Designing a nanobody against a bacterial putative oxidoreductase

How does a binder grip a surface where charged groups lie close to oily ones? Burying a charge strips away its water, a cost that new polar partners must repay, while nonpolar side chains need a close fit. A largely helical site on a putative oxidoreductase from bacteria poses both problems to a nanobody and its binding loops, CDR1, CDR2 and CDR3.

The target sequence: MADPDPFRPLAGRRALVTGASSGIGRAIAEILAGAGAAVVVSARRAERLETVVSGIEAAGGIAHAAPADAADNAAVDALWTTATAALGGLPDLVVANAGRGLQGGVLSSDEAAWEEMTRLNVLGAMHLMRVAAEALRAVHDGPSDDVPRDLFVIGSVVGTNVSPFSGVYGATKFAVEAAAEALRREVGKSGVRVTTIKPGIVASEFQEVAGYDHENFGQVIEKFGAMLDPEDVARCIRFVASQPANVHVNTLTVRPVGQDYP

The starting nanobody: QVQLQESGGGLVQPGGSLTLSCAASGYPMGFYVMGWFRQAPGKENEGVAAISYSGRRKTYADSVKGRFTISRDNAKDTVYLRMNSLKPEDTAIYYCASGNYFSLPSPDYDYWGQGTQVTVSS

Backbone model:
Amino acid sequence: MADPDPFRPLAGRRALVTGASSGIGRAIAEILAGAGAAVVVSARRAERLETVVSGIEAAGGIAHAAPADAADNAAVDALWTTATAALGGLPDLVVANAGRGLQGGVLSSDEAAWEEMTRLNVLGAMHLMRVAAEALRAVHDGPSDDVPRDLFVIGSVVGTNVSPFSGVYGATKFAVEAAAEALRREVGKSGVRVTTIKPGIVASEFQEVAGYDHENFGQVIEKFGAMLDPEDVARCIRFVASQPANVHVNTLTVRPVGQDYP
Amino acid sequence: QVQLQESGGGLVQPGGSLTLSCAASGYPMGFYVMGWFRQAPGKENEGVAAISYSGRRKTYADSVKGRFTISRDNAKDTVYLRMNSLKPEDTAIYYCASGNYFSLPSPDYDYWGQGTQVTVSS
């Protein structure tokens, strides 16, 4: 068997990335495609996905757009079918990244947004995790099967540490991370690696989660230093997915070096 | 709302240097990828340089690599383009732009400045 190409460590992988039209999700799709995976990119806005696909193809990668509302379970079922057809096989590298932020705690946040956020960040993500895990565990061929099969959940440092500024958003991250850990234990013996990635402050995501104005942003930079770029998170996923099938980095926290809390 | 204002343009000899500045207001610039674009008479808008949120990633058009340097100072909400070894081909209106994703092509940029003229002639 020929050795893997070190510059395309994910050659032959079939990836599905939700929330892929911008930010972390777009960076993940681009890095996975650059590493040799064929990638289905999904988000609600079809026209934004066309830009992502065109960029990947211009760089020599393989990508397909599949618009879907990740909060709608029927849309996620259809997305799985569409992605499987486009990739010529089951997506074996799934990234549950679709989500939204919300500033504020229990007393201060916009309660009208709670249901939509919880449905997207928790219920929609759990449904995707279920669909992917059931399909991937069903094709596992016993203890000698060395095919890597990955499900990534994009969590947050505020899914482990209570945020003083986005506590209700943080509650949804606690919930989805707990579900990912439960699923990891359910399907690990069936050859499915369920990995939680916990980013700290990422520039493209910060204002939606925290709602910081100009003064608060300046104070954050002074206190913590530079925020992460989306590509910093995406490289972590490439690293974890590139491990031999038996090797599982099941949780990875990635922060700006100056961010001590959360 | 983001507002962008370029400055530092002008007339310069071939081989000379200029530094363009772009001041951002309305939102903290650290929320945005920043880019410089240019449009010569009769030509399409061309991406010149882009810089990531943190400033750690930079990319340049092939035509300016090694001559132009993009930088940013998020504390001052300002992005810069230092242009050395200027050529007549660099004559254009230069625009600062902000967007949400690190890339060079213009479709990824949502907010644009008014532009500043750079003219390179003997």
């Amino acid at each position: 068997m020929a050795d893997p190409d070190p510059f395309r460590p994910l050659a032959g992988r079939r990836a599905l990335v939700t929330g892929a039209s911008s930010g972390i999700g777009r960076a993940i799709a681009e890095i996975l495609a650059g590493a040799g995976a064929a990638v289905v990119v999904s988000a609600r806005r079809a026209e934004r996905l066309e830009t992502v696909v065109s960029g990947i193809e211009a760089a020599g990668g393989i990508a397909h757009a599949a618009p879907a509302d990740a909060a709608d379970n029927a849309a996620v079922d259809a997305l799985w079918t569409t992605a499987t057809a486009a990739l010529g096989g089951l997506p074996d590298l799934v990234v549950a990244n679709a989500g939204r932020g919300l500033q504020g705690g229990v007393l201060s946040s916009d309660e009208a947004a709670w249901e939509e956020m919880t449905r997207l960040n928790v219920l929609g993500a759990m449904h995707l995790m279920r669909v992917a895990a059931e399909a991937l565990r069903a094709v596992h061929d016993g203890p000698s099967d060395d095919v890597p099969r990955d499900l990534f959940v994009i969590g947050s440092v505020v899914g482990t540490n209570v945020s003083p500024f986005s506590g209700v958003y943080g509650a949804t991250k606690f919930a989805v991370e707990a579900a990912a850990e439960a699923l990891r234990r359910e399907v690990g013996k069936s050859g499915v690696r369920v990995t939680t990635i916990k980013p700290g402050i990422v520039a493209s995501e910060f204002q939606e989660v925290a709602g910081y104005d100009h003064e608060n942003f300046g104070q954050v930079i002074e206190k913590f230093g530079a925020m992460l770029d989306p590509e910093d998170v995406a490289r972590c996923i490439r690293f974890v997915a590139s491990q031999p099938a038996n090797v599982h980095v099941n949780t990875l926290t990635v922060r700006p070096v100056g961010q001590d809390y959360p | 709302q983001v507002q962008l204002q370029e400055s530092g343009g002008g007339l310069v000899q071939p081989g000379g240097s200029l530094t363009l500045s772009c001041a951002a207001s309305g939102y903290p610039m650290g929320f945005y990828v920043m880019g410089w674009f240019r449009q010569a008479p009769g030509k399409e808008n061309e991406g010149v340089a882009a810089i990531s949120y943190s400033g750690r990633r930079k990319t340049y058009a092939d035509s300016v690599k090694g001559r132009f340097t993009i930088s940013r100072d998020n504390a001052k909400d300002t992005v810069y383009l230092r242009m050395n070894s200027l050529k007549p081909e660099d004559t254009a209106i230069y625009y600062c732009a902000s967007g949400n994703y690190f890339s060079l092509p213009s479709p990824d940029y949502d907010y644009w400045g008014q532009g500043t003229q750079v003219t390179v002639s003997s």

Residues are numbered sequentially along each chain, not by an antibody scheme. Every structure here is computed, and every effect on binding is a judgement of the modelled interface rather than a measurement.

1. The candidate Y53Q changes CDR2 of the starting nanobody, which has no reliable placement on the target, so the tyrosine's partners are unknown. Is this a favourable change for binding? Prediction: No, unfavourable. The candidate cannot be placed reliably either, so contacts offer no explanation. The starting design remains the running best.

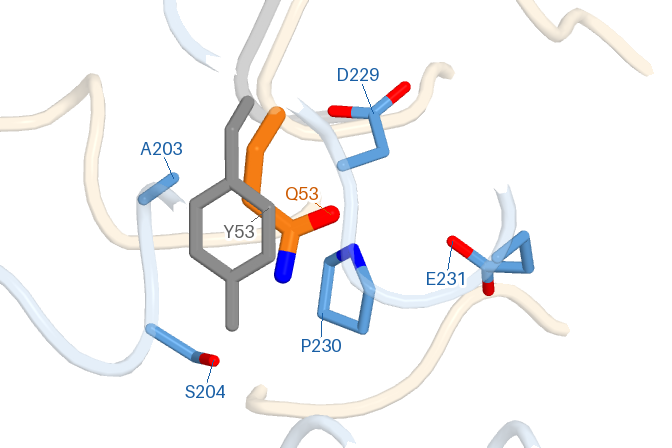
Y53Q near target A203, S204, D229, P230 and E231, with the old side chain gray, the new one orange and target residues blue. Throughout, dashed lines are the polar contacts of just the one model drawn; the text counts only contacts that most of the models share.

2. R57Y replaces a CDR2 arginine whose contacts are likewise unknown. Before we order it, does it hurt binding? Prediction: No, it helps greatly. The nanobody now takes a defined position, with Y57 lying against target D229, E231, D232 and R235 and hydrogen bonding to D232 and R235. A neutral ring tipped with a hydroxyl plausibly suits a patch that carries both charges. R57Y is carried forward.

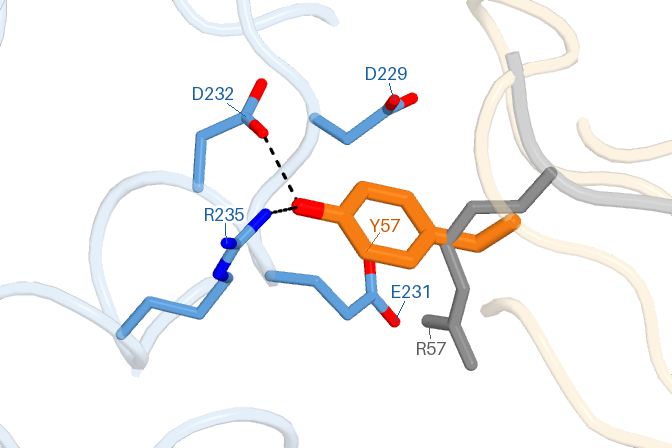
R57Y beside target D229, E231, D232 and R235.

3. G30A adds a methyl group in CDR1, where the glycine only grazes target A203 and F217. Which word fits this candidate's binding, stronger or weaker? Prediction: Stronger. A30 brushes the same residues plus target M227, while binder P28 shifts from target H214 to Y212. Such light contacts explain little, though alanine may steady the loop. G30A is kept.

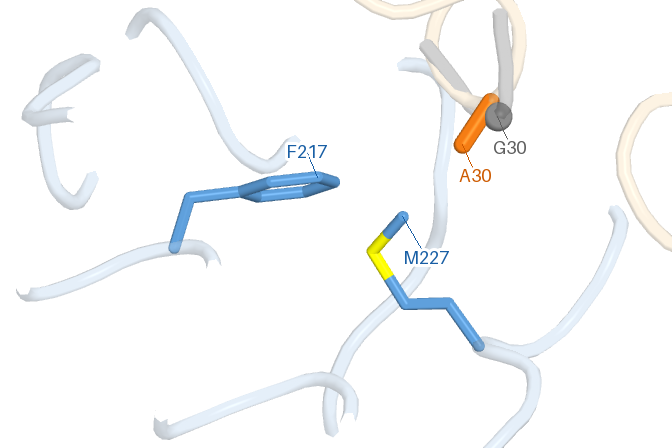
G30A beside target F217 and M227.

4. This candidate combines Y32L in CDR1 with Y101F, P105M and P107V in CDR3. Of the old residues, only Y101 has steady contacts, resting on and hydrogen bonding to target R26, A27 and E30. True or false: it binds less tightly than the running best? Prediction: False; it binds more tightly. F101 loses the hydrogen bonds but keeps the packing and adds target G23. M105 reaches target T51 and G55, and V107 also meets T51. L32 makes no lasting contact, and binder F31 leaves target Y212. Wider nonpolar contact from CDR3 may explain the gain, but no substitution can be credited alone. All four are kept.

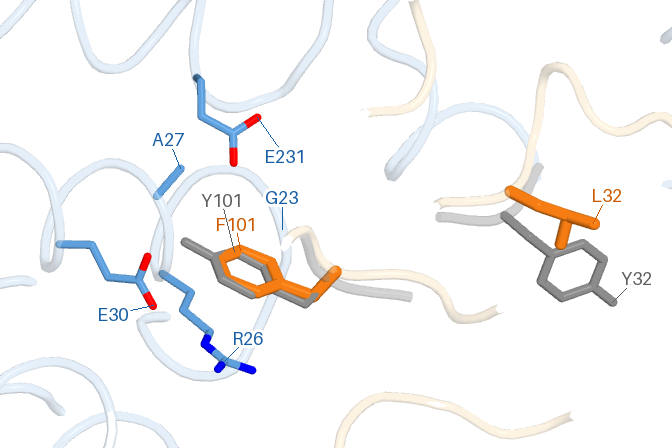
Y101F and Y32L, with target G23, R26, A27, E30 and E231.

5. Now consider F31R, Y53D, R56E and D108Y together. In CDR1, F31 nestles against target F206, F217 and M227. In CDR2, Y53 covers target A203, S204 and P230, and its backbone bonds to D229. Salt bridges join binder R56 to target D229 and D232, and CDR3's D108 to target R26. Does this set compromise recognition? Prediction: Yes, severely. No dependable binding position remains. Putting a charge into an oily patch and acids near target acids are both plausible causes, but they cannot be separated. The running best stands.

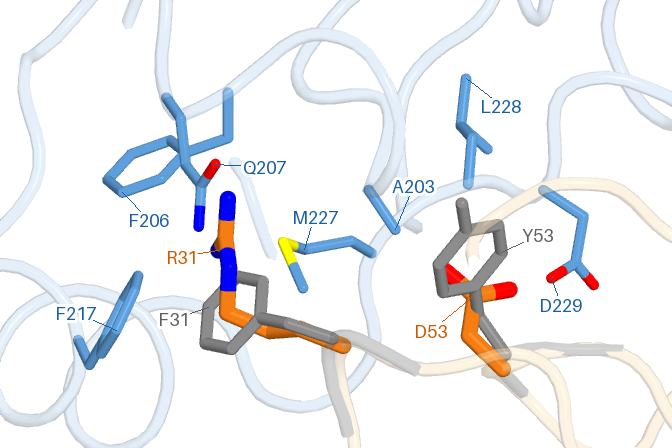
F31R and Y53D laid onto the earlier design's pose, with target A203, F206, Q207, F217, M227, L228 and D229.

6. A30P, S54E, Y57F and F101H span all three loops. Binder A30 skims target A203, I221 and M227, S54 hydrogen bonds to target D229, Y57 bonds to target D232 and R235, and F101 lies on target G23, R26, A27 and E30. Could these substitutions weaken the interaction? Prediction: Yes, they likely weaken it greatly. The nanobody's placement becomes uncertain. Repulsion between E54 and target D229, or loss of the Y57 hydroxyl, could contribute, though neither is isolated. None is kept.

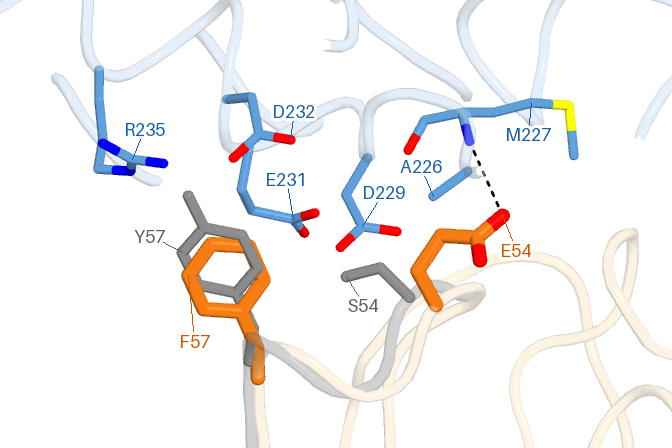
Y57F and S54E, with target A226, M227, D229, E231, D232 and R235.

7. S52N enlarges a CDR2 serine that hydrogen bonds to D229, in a target loop. Would you call that favourable for binding? Prediction: No, strongly unfavourable. N52 still touches D229, but its hydrogen bond goes to target E231. The short reach of the serine hydroxyl seems to matter more than polarity alone. S52 stays.

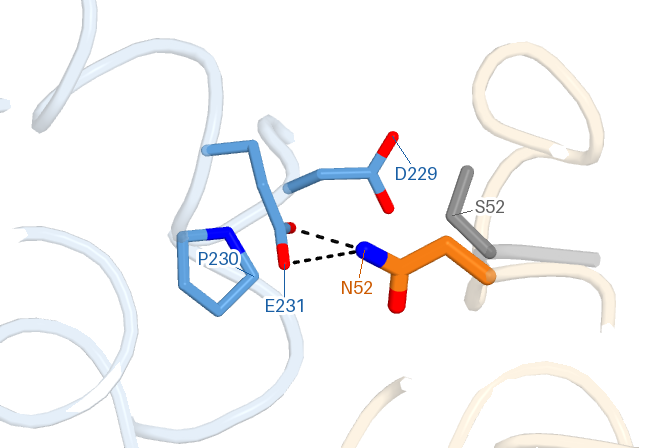
S52N beside target D229, P230 and E231.

8. Take Y27I, S52D, F101M and V107T together. CDR1's Y27 bonds to target Q207 and leans on Y212, while binder S52 bonds to target D229. In CDR3, F101 covers target G23, R26, A27 and E30, and V107 meets target T51. Does this combination hurt binding? Prediction: Yes, binding suffers badly. The candidate has no trustworthy placement. An acid facing target D229 is a reasonable suspect, but two aromatic rings disappear at the same time. The running best is unchanged.

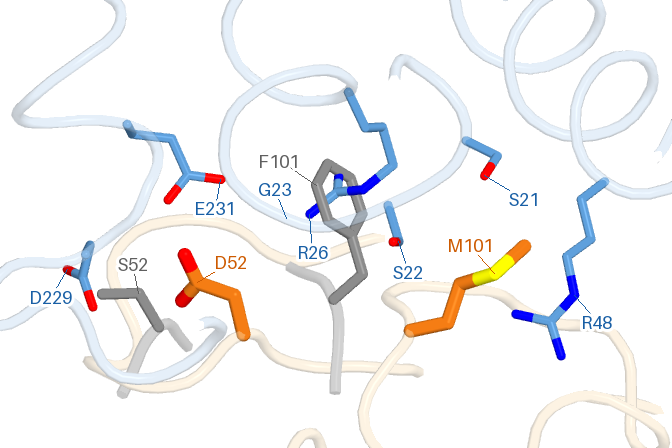
F101M and S52D, with target S21, S22, G23, R26, R48, D229 and E231.

9. P28A and Y57A trim a CDR1 proline resting on target F217 and the CDR2 tyrosine spanning target D229, E231, D232 and R235. Is binding stronger or weaker? Prediction: Much weaker. A28 keeps F217, and both it and binder F31 gain target Y212. A57, however, has no stable contact, and binder R56 comes close to the like charge of target R235. The missing tyrosine is the likelier cause, although this pair cannot prove it. Both substitutions are dropped.

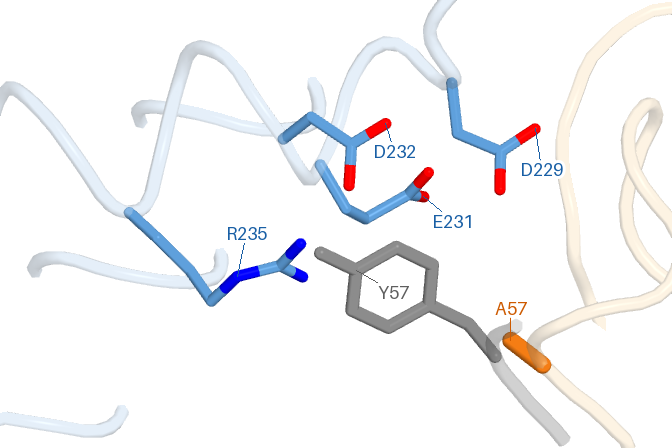
Y57A beside target D229, E231, D232 and R235.

10. Y57R restores the original arginine in place of the ring that bonds to target D232 and R235. True or false: this candidate binds less tightly than the running best? Prediction: True, far less tightly. R57 contacts only target E231, forming a salt bridge. Binder A30 and F31 gain packing on target I221, but Y53 loses its backbone bond to target D229 and binder F102 leaves E231. Pairing opposite charges apparently cannot replace the tyrosine's broader fit. Y57 stays.

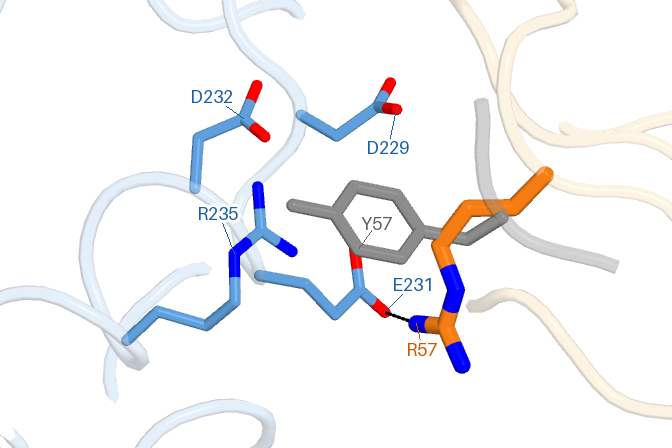
Y57R with target D229, E231, D232 and R235.

11. Y57W offers a larger aromatic ring to the same charged patch that the tyrosine covers. Does it compromise recognition of the target? Prediction: Yes, though less severely than arginine does. W57 lies against target D229, E231 and R235 and hydrogen bonds to D232, but the bond to R235 is gone. This may be because tryptophan's NH only donates a hydrogen bond, whereas a hydroxyl can also accept one. The running best keeps tyrosine.

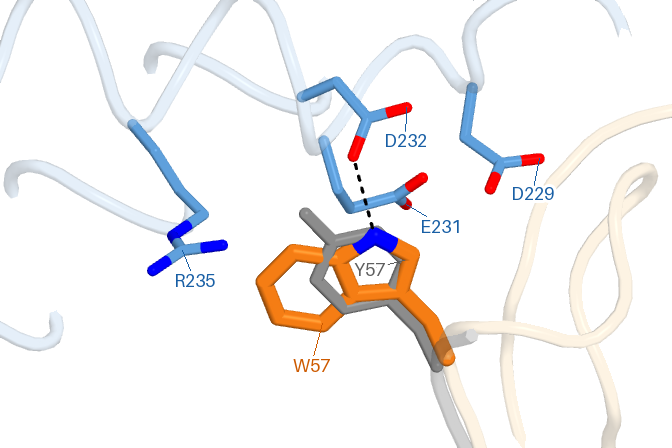
Y57W beside target D229, E231, D232 and R235.

12. S52V puts a branched nonpolar side chain where the serine hydrogen bonds to target D229. Could it weaken the interaction? Prediction: Yes, by a large margin. V52 presses against D229 without bonding to it, probably shielding the charge from water with nothing in return. As with asparagine, the predicted loss accompanies removal of that particular bond. Serine is retained.

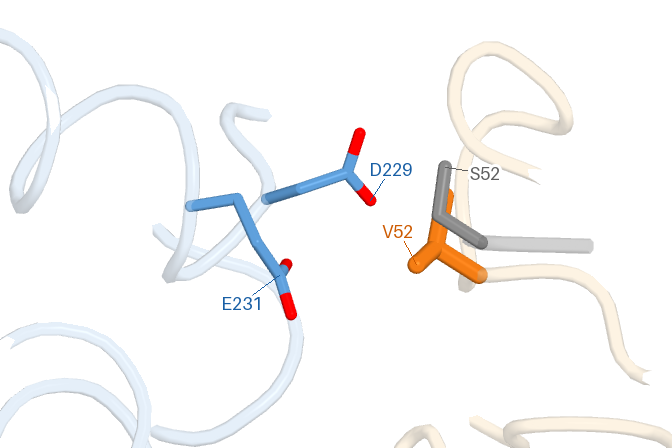
S52V beside target D229 and E231.

13. R56N and F102N replace the CDR2 arginine that forms salt bridges with target D229 and D232, and a CDR3 phenylalanine lying against target E231. Is this pair favourable for binding? Prediction: Yes, favourable. N56 only brushes D229, while N102 hydrogen bonds to E231. Binder F31 gains packing on target I221, and binder S52 on D229. A polar partner may suit the glutamate better than a bare ring, and the salt bridges appear dispensable here, but the credit cannot be divided. This candidate becomes the running best.

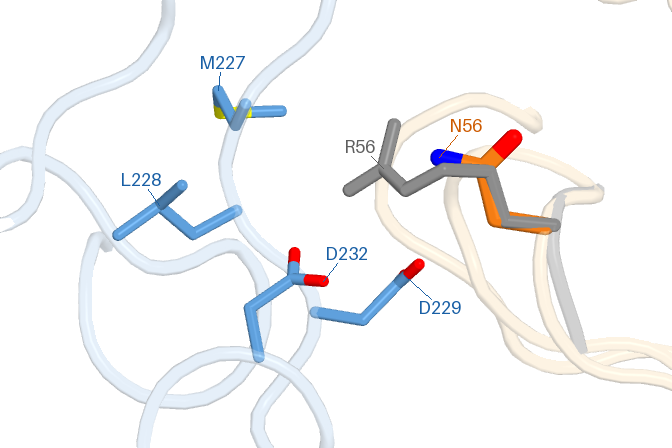
R56N with target M227, L228, D229 and D232.

14. Y57A, now alone, removes the ring that contacts target D229, E231, D232 and R235. Before it goes on an order sheet, does it hurt binding? Prediction: Yes, binding suffers greatly. A57 retains only a faint touch on D229. With no accompanying substitution, the loss points to the tyrosine's packing and hydrogen bonds. The running best stands.

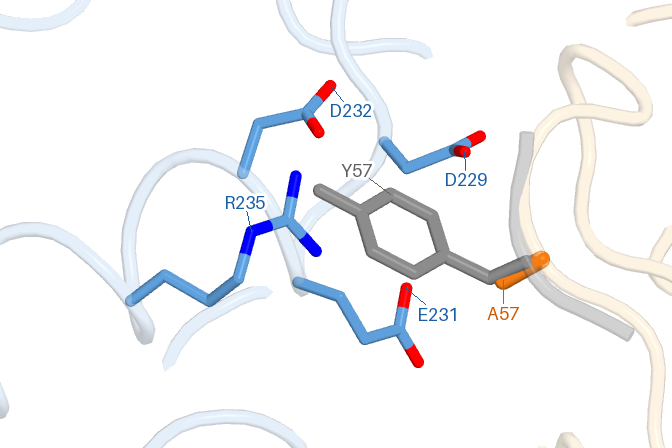
Y57A with target D229, E231, D232 and R235.

15. Y53G removes the CDR2 side chain covering target A203, S204 and P230, at a position whose backbone bonds to target D229. Stronger binding, or weaker? Prediction: Weaker. G53 preserves the backbone bond but loses the packing. The ring itself therefore seems useful, which also fits the earlier glutamine result. Y53 stays.

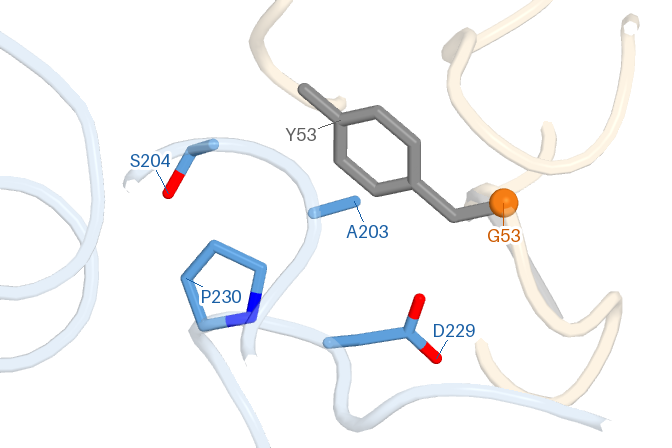
Y53G beside target A203, S204, D229 and P230.

The best design overall is candidate 13, which carries G30A, Y32L, R56N, R57Y, Y101F, F102N, P105M and P107V. It is predicted to bind far better than the starting nanobody, through a confidently modelled interface.

Its sequence: QVQLQESGGGLVQPGGSLTLSCAASGYPMAFLVMGWFRQAPGKENEGVAAISYSGNYKTYADSVKGRFTISRDNAKDTVYLRMNSLKPEDTAIYYCASGNFNSLMSVDYDYWGQGTQVTVSS

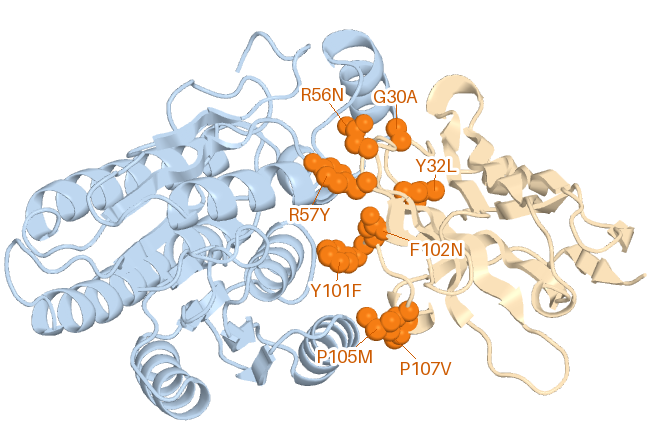
The whole final complex, with the target pale blue, the binder pale orange and side chains that differ from the start as orange spheres.

What, then, does this target want from a binder? The predictions most clearly favour neutral hydrogen bonding side chains in CDR2, facing the target's charged stretch from D229 to R235. Binder position 57 does best with tyrosine, which supplies both a ring and a hydroxyl. Position 52 calls for a small serine bonded to target D229, which binder S54 also engages, and position 53 for a ring over target A203, S204 and P230.

Around this core, the evidence comes mostly from grouped substitutions and modelled contacts. In CDR1, the favoured design has alanine at 30, sets F31 against target F206, F217, I221 and M227, and rests Y27 and P28 on target F217, with Y27 also bonding to Q207. In CDR3, nonpolar F101 and M105 lie on target helices, N102 bonds to target E231, and D108 pairs with target R26.

The predictions argue against shrinking or charging position 57, enlarging position 52 and removing the ring at 53. More tentatively, they discourage placing acids beside target D229 or a charge in the oily patch around target F217.